# Minibinder design against 2-phospho-L-lactate guanylyltransferase

The target was 2-phospho-L-lactate guanylyltransferase from Sphingomonadaceae.

Target sequence: MMRWTAIVPLKADGQRKTRLAGMLRPEARSMLSLRMFNHVVAVLRDHPRIGRIVLLACEPTDGWDGGWLADDGRGLNEELDAARMATGHATLVVHADLPLLVVEDMDVLLWVAERHGVALAPDRHGVGTNAVAIADMRDFRFKFGPDSFRTHLKQASDYGIVRRVGLAHDVDTQEDLQFVDACGWTNDIM

Starting binder sequence: MTIEEALRIARELGFPVKEGDDYVINVKKRPDNSPPVITILDSDGRILILDIIDGVLFIEIRN

The predicted pose of the binder on its target:
């Protein structure tokens, strides 16, 4: 059974969901971000082929018991590349803001990567990348950021693209919140 | 063949590959540098294979 290392980036508390700052107070934004992060981690923990979960953040969240890599400001993509090289085997990166993620979404993503070497999950607009799974140590550089989907795609000759609701719908804006709420996500920030 | 062209063909053949649908697109390079084979797997488990051999598009559907 192939064992994957999952890396989940999480921004510093004051930098989370700043596009929602006009509608949510800082504490509500932090709670929203952590709720989504905890959901994604729970999904990853439920998958039998994911053997390790690594948080990439300035500091670990309260009670975090997985791996931790400090985000010290050198750059997300540089830290992700170094983590993959240090892992030396199948590595996946998945965003923390996927409240609709289910275990089947991860099962499909990993299955595609195991068959084709690389699996990419774009955001719903086909512009950004919400997950990348790379089954081996092929030459590849993470390029999360603007237009990242196309930049990731250009680096692979064999690959799969996975379009699933739980992988496509990250939450960054009020419109995103409205959409996931309409899909049954309960945002019960107390 | 581009991914957009492959998706257009899939939609014309009744595959549910619009925004909001679950599907997988696989692109596989051939050993002889022929155009890659594009495979689309829909949420119902149907497989569309788009294969260009000597400039001719072959279309196969598997259930």
């Amino acid at each position: 059974m192939m064992r994957w290392t999952a890396i989940v980036p999480l921004k510093a508390d004051g930098q989370r969901k700043t596009r929602l700052a006009g509608m949510l107070r800082p504490e509500a934004r932090s709670m929203l971000s952590l709720r989504m992060f905890n959901h994604v981690v729970a999904v990853l923990r439920d998958h039998p082929r994911i053997g390790r979960i690594v948080l990439l953040a300035c500091e670990p969240t309260d009670g975090w018991d997985g791996g931790w890599l400090a985000d010290d400001g050198r750059g997300l993509n540089e830290e992700l590349d170094a983590a993959r090289m240090a892992t030396g085997h199948a590595t996946l990166v998945v965003h923390a803001d996927l409240p609709l993620l289910v275990v089947e979404d991860m099962d499909v993503l990993l299955w595609v990567a195991e068959r084709h070497g690389v699996a990419l999950a774009p955001d719903r607009h086909g512009v950004g990348t919400n997950a990348v799974a790379i089954a081996d140590m092929r030459d590849f550089r993470f390029k999360f950021g603007p237009d990242s989907f196309r930049t990731h795609l250009k680096q692979a000759s064999d690959y799969g693209i996975v379009r699933r609701v739980g992988l496509a719908h990250d939450v960054d804006t009020q419109e995103d919140l409205q959409f996931v709420d309409a899909c049954g996500w309960t945002n019960d920030i107390m | 063949m581009t991914i957009e062209e492959a998706l257009r063909i899939a939609r014309e053949l009744g595959f549910p590959v619009k925004e909001g649908d679950d599907y997988v697109i696989n692109v596989k390079k051939r050993p002889d540098n022929s155009p890659p084979v594009i495979t689309i797997l829909d949420s119902d488990g149907r497989i569309l294979i788009l294969d260009i051999i000597d400039g001719v598009l072959f279309i196969e559907i598997r259930n």

All structures and effects on binding described here were computed, and none was tested by experiment.

Trial 1. G20D+Y23W came out behind the starting design in the prediction. Binder loop position 20 only grazed target Val165, whether as glycine or aspartate. In the binder's first strand, Trp23 kept the tyrosine's packing and backbone hydrogen bond with target Arg163, and binder Glu19 gained a backbone hydrogen bond to that arginine. These contacts did not explain the loss.

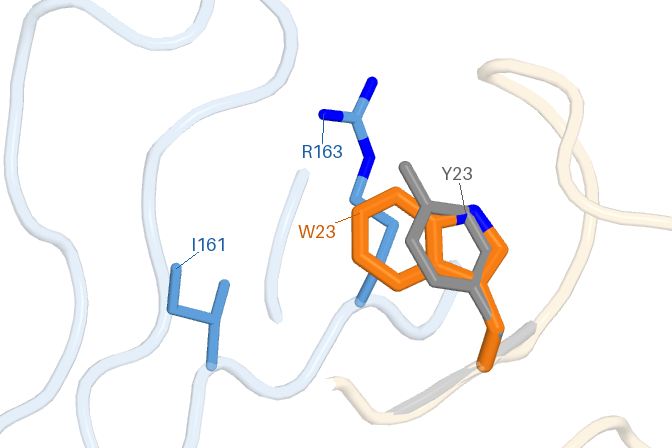
Y23W beside target Ile161 and Arg163, with the old side chain in gray, the new one in orange and target residues in blue. Dashes in these pictures mark polar contacts in a single prediction; a bond that most other predictions lack is treated as absent in the text.

Trial 2. D22L was strongly disfavored by the calculation. Asp22, in the binder's first strand, had rested against target Arg164, formed a salt bridge with it and hydrogen-bonded to the backbone of target Val165. With leucine, the binder could not be placed reliably. Leucine's side chain can make neither polar interaction, which suggested that this site needed a polar group.

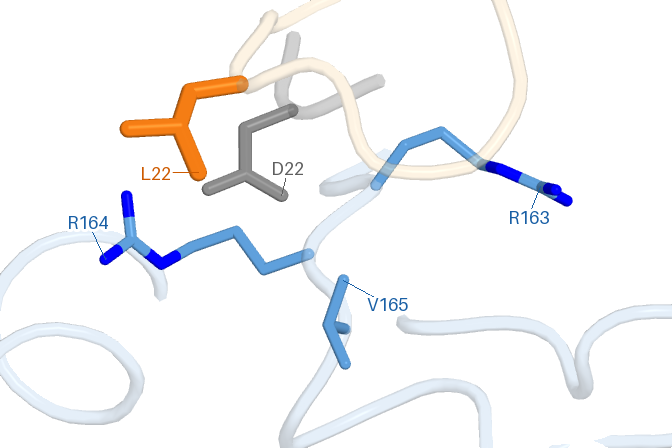
D22L with target Arg163, Arg164 and Val165.

Trial 3. I25L+V27F scored about level with the starting design, which remained the working design. Both strand positions kept their backbone hydrogen bonds, to target Ile161 and Tyr159 respectively. Binder Leu25 and Ile3 gained packing against target Ile161, and Phe27 reached target Ser157 as well as Tyr159. However, binder Asp22 lost its salt bridge, so the changes may have offset one another.

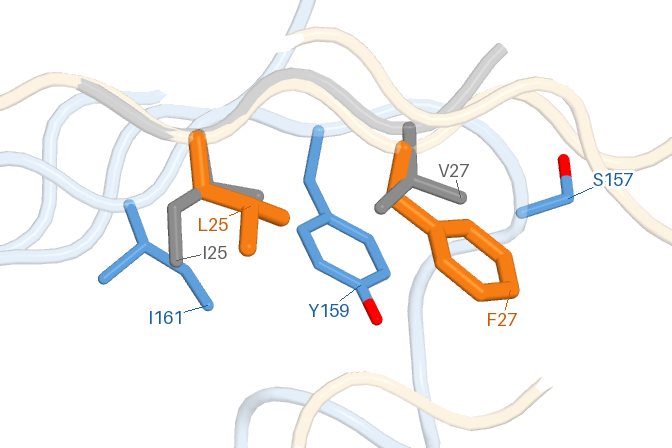
I25L+V27F with target Ser157, Tyr159 and Ile161.

Trial 4. E19Y+I25L gave a large predicted loss. In a binder loop, Tyr19 lay against target Arg124, which glutamate had only brushed, and Leu25 again added packing against target Ile161. The added contacts did not account for the result. Since I25L had appeared in a neutral pair, removing a negative charge near the arginine was a possible cause, but neither replacement was tested alone.

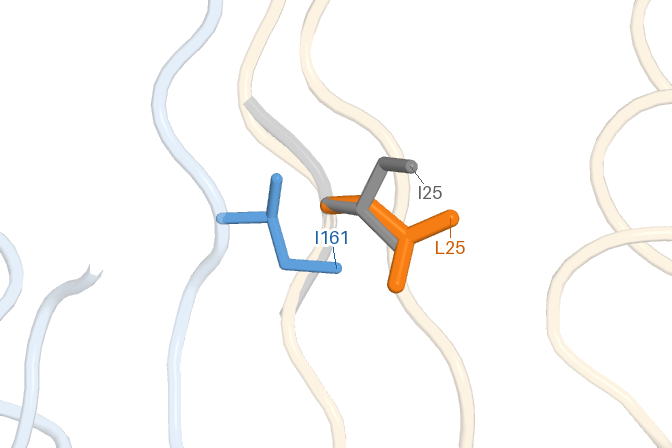
I25L next to target Ile161.

Trial 5. D22Q left the prediction essentially unchanged and was not kept. Binder Gln22 gave up the salt bridge, but packed against target Arg164 and Val165 and preserved the hydrogen bond to the Val165 backbone. Set beside the leucine result, this implied that polarity mattered more here than a negative charge.

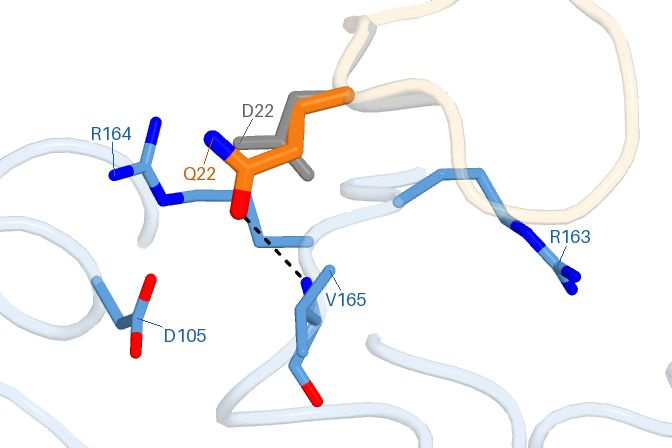
D22Q with target Asp105, Arg163, Arg164 and Val165.

Trial 6. V24W scored far below the working design. Val24, in the binder's first strand, had sat against Val112 on a target helix, whereas tryptophan also reached target Trp111, His116 and Val162. Binder Asn26 gained hydrogen bonds to target Asp158 and the Tyr159 backbone, while binder Lys29 lost its backbone hydrogen bond to Asp158. Despite its wider contacts, the bulky ring may have shifted the strand out of its preferred fit.

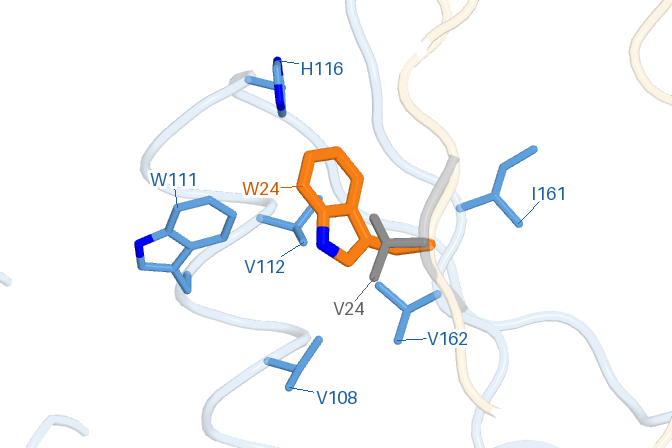
V24W among target Val108, Trp111, Val112, His116, Ile161 and Val162.

Trial 7. Y23W on its own underperformed the working design in silico. Binder Trp23 retained the packing and backbone hydrogen bond with target Arg163, and both it and binder Ile3 gained contact with target Ile161. The contacts offered no clear reason for the loss, but this replacement alone could have accounted for the outcome of trial 1.

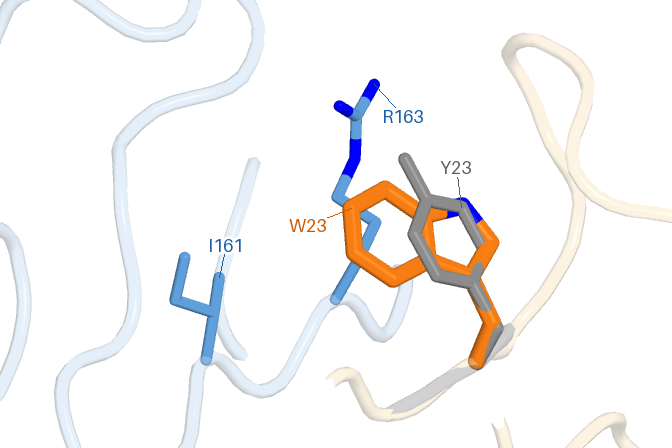
Y23W with target Ile161 and Arg163.

Trial 8. The calculation disfavored V24N. Where binder Val24 had packed against target Val112, asparagine made only glancing contacts with that residue and its neighbors, and binder Lys29 lost its backbone hydrogen bond to target Asp158. A polar amide was probably a poor match for this largely hydrophobic patch. Together with V24W, the result pointed to a small nonpolar side chain here.

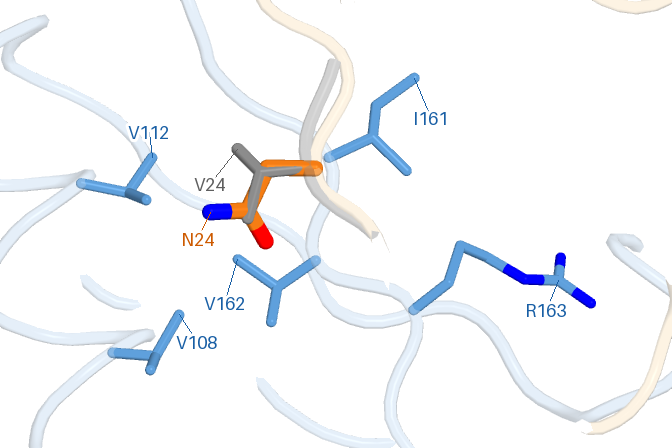
V24N among target Val108, Val112, Ile161, Val162 and Arg163.

Trial 9. D22N+I25V came out ahead in the prediction and became the working design. Binder Asn22 lacked the salt bridge but kept the packing against target Arg164 and the hydrogen bond to the Val165 backbone. Binder Val25 held its backbone pairing with target Ile161 and added packing there, although binder Lys29 lost its backbone bond to target Asp158. Asparagine preserves aspartate's size and polarity, and valine suits strands, but the gain could not be assigned to either replacement.

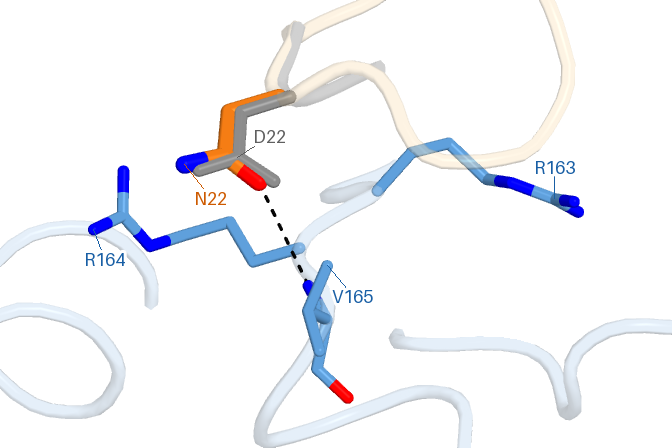
D22N with target Arg163, Arg164 and Val165.

Trial 10. K29Y fell far behind the new working design in the prediction. Lys29, in the loop after the binder's first strand, had packed against target Ser157 and hydrogen-bonded to the backbones of target Ala156 and Ser157. Tyrosine kept the packing but traded those bonds for a backbone bond to target Asp158, while binder Ile3 gained contact with target Tyr159. The rigid ring may have disturbed an anchoring arrangement that flexible lysine allowed.

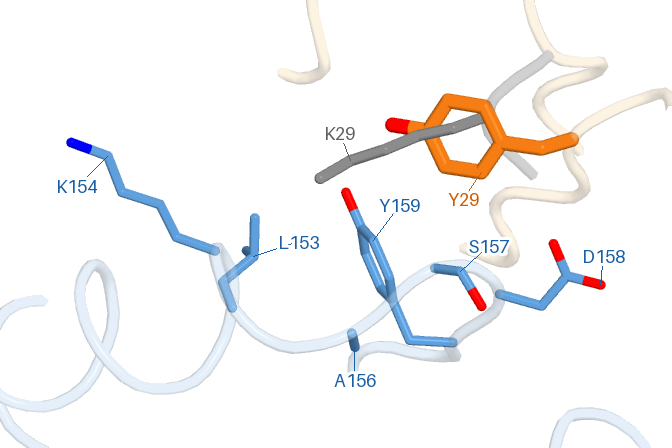
K29Y with target Leu153, Lys154 and Ala156 through Tyr159.

Trial 11. I3F+V27L scored below the working design. In the binder's first helix, Phe3 extended the contact with target Ile161 to Phe149 and Leu153, and binder Glu4 gained a salt bridge with target Arg150. On the strand, Leu27 kept valine's interactions with target Tyr159. Binder Lys28, however, lost its packing against target Asp158, and Lys29 exchanged its bonds to target Ala156 and Ser157 for one to Asp158. That exchange echoed trial 10 and may have outweighed the added contacts, though the responsible replacement was not isolated.

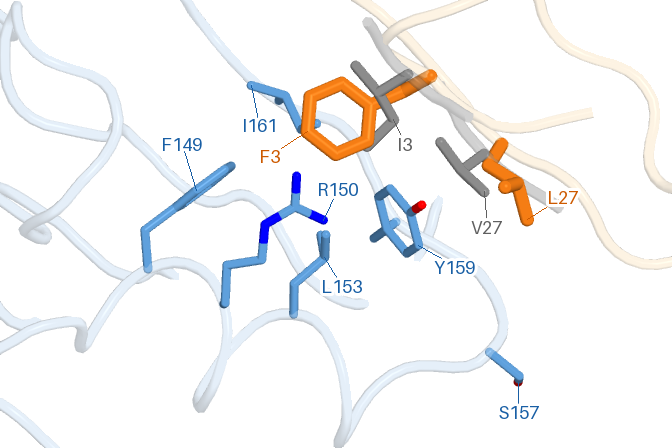
I3F+V27L with target Phe149, Arg150, Leu153, Ser157, Tyr159 and Ile161.

Trial 12. N26H produced a predicted gain and joined D22N+I25V in the working design. His26, in the binder's first strand, preserved asparagine's packing and hydrogen bond with target His116 and added a hydrogen bond to target Asp158. Binder Lys28 also gained a salt bridge with Asp158. The imidazole ring has two nitrogens available for hydrogen bonding, and it probably helped by bridging the target's helix and strand.

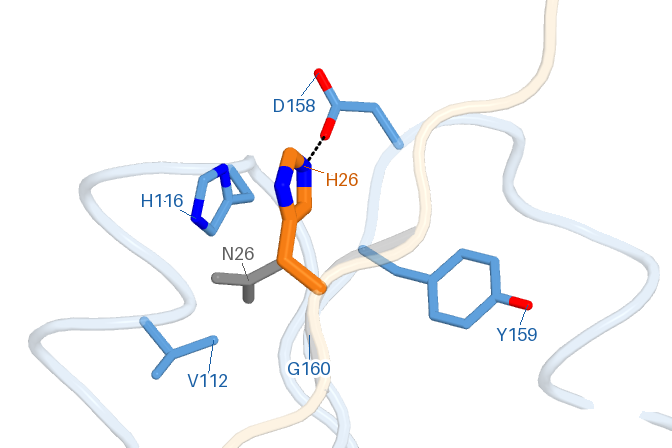
N26H with target Val112, His116, Asp158, Tyr159 and Gly160.

Trial 13. D21N+Y23D underperformed the working design by a wide margin in silico. Binder loop residue Asp21 had scarcely reached target Arg163, whereas Tyr23 had lain against it and paired with its backbone. The variant yielded no dependable model of the complex. Losing the aromatic ring was a plausible cause, especially as aspartate fits strands poorly, but D21N could also have contributed.

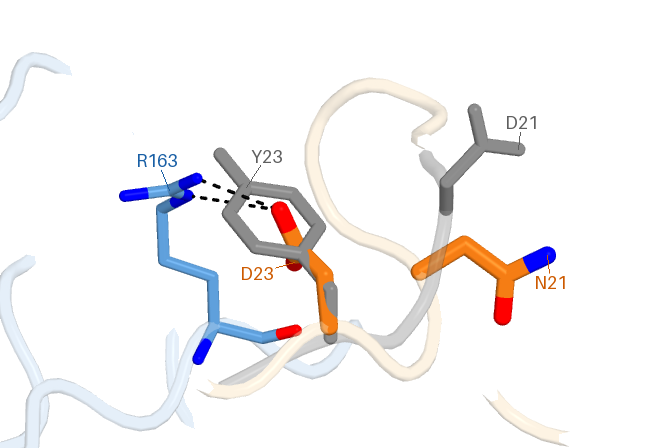
D21N+Y23D beside target Arg163.

Trial 14. A large predicted loss followed from N22F. Binder Asn22 had packed against target Arg164, and with phenylalanine the binder's position on the target became uncertain. The result mirrored D22L: aspartate, glutamine and asparagine were all accommodated, while both hydrophobic replacements were not. This end of the strand appeared to need a polar side chain.

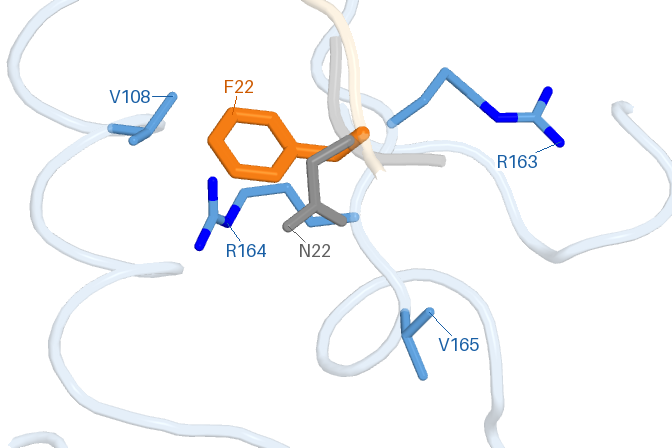
N22F laid onto the earlier design's pose, with target Val108, Arg163, Arg164 and Val165.

Trial 15. L41I was neither favored nor disfavored by the calculation, and the working design kept leucine. From the binder's second strand, either side chain packed against target Trp111, although binder Ile3 lost its contact with target Ile161 in the variant. The tryptophan seemed to accept either branching pattern in a hydrophobic partner of this size.

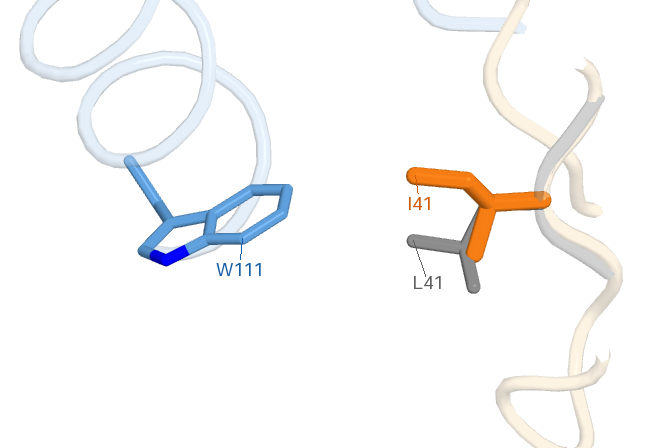
L41I next to target Trp111.

Trial 16. V25G scored far below the working design. Binder Gly25 still made the backbone hydrogen bond with target Ile161, but binder Leu41 lost its packing against target Trp111. Glycine is flexible and has a low strand propensity, so it may have loosened the first strand and the sheet around it.

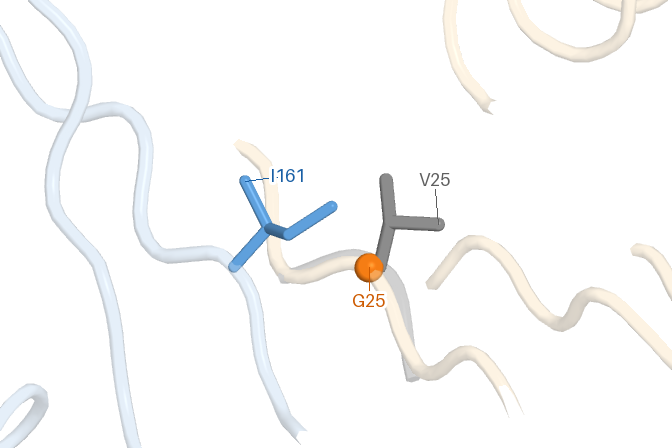
V25G next to target Ile161.

The best design overall came from trial 12 and carried D22N+I25V+N26H. It came out far ahead of the starting design in the prediction, and its interface was modeled with confidence.

Final binder sequence: MTIEEALRIARELGFPVKEGDNYVVHVKKRPDNSPPVITILDSDGRILILDIIDGVLFIEIRN

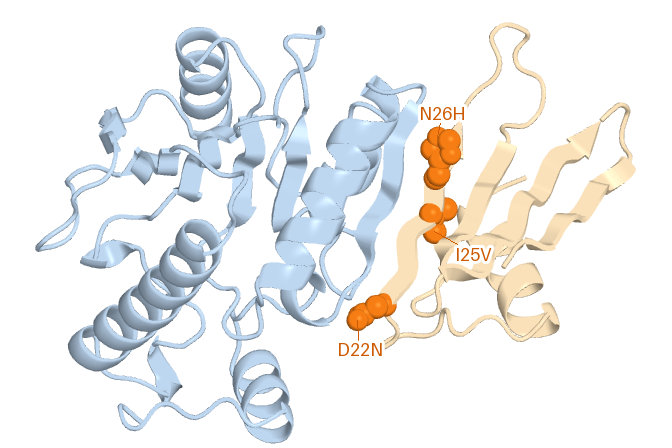
The final complex, with the target in pale blue, the binder in pale orange and the side chains that differ from the start as orange spheres.

Against this target, the predictions favored a binder strand paired with the target's strand, through backbone hydrogen bonds from binder Tyr23, Val25 and Val27 to target Arg163, Ile161 and Tyr159 respectively. Along the binder strand, they favored a polar, not necessarily charged, residue at 22 beside target Arg164, tyrosine at 23 against target Arg163, a small hydrophobic residue at 24 against target Val112, and a strand-forming residue such as valine at 25. Histidine at 26 linked target His116 and Asp158, while binder Lys28 paired with Asp158 and binder Lys29 held the target backbone at Ala156 and Ser157. Aliphatic residues at binder positions 3 and 41 added packing against target Ile161 and Trp111.

The calculations disfavored hydrophobic residues at binder position 22, tryptophan at 23 or 24, asparagine at 24, glycine at 25 and tyrosine at 29. E19Y+I25L, I3F+V27L and D21N+Y23D were disfavored as pairs. Larger aromatic side chains often added contacts without any predicted gain in binding, so matching each site's size and polarity appeared to matter more than covering additional surface.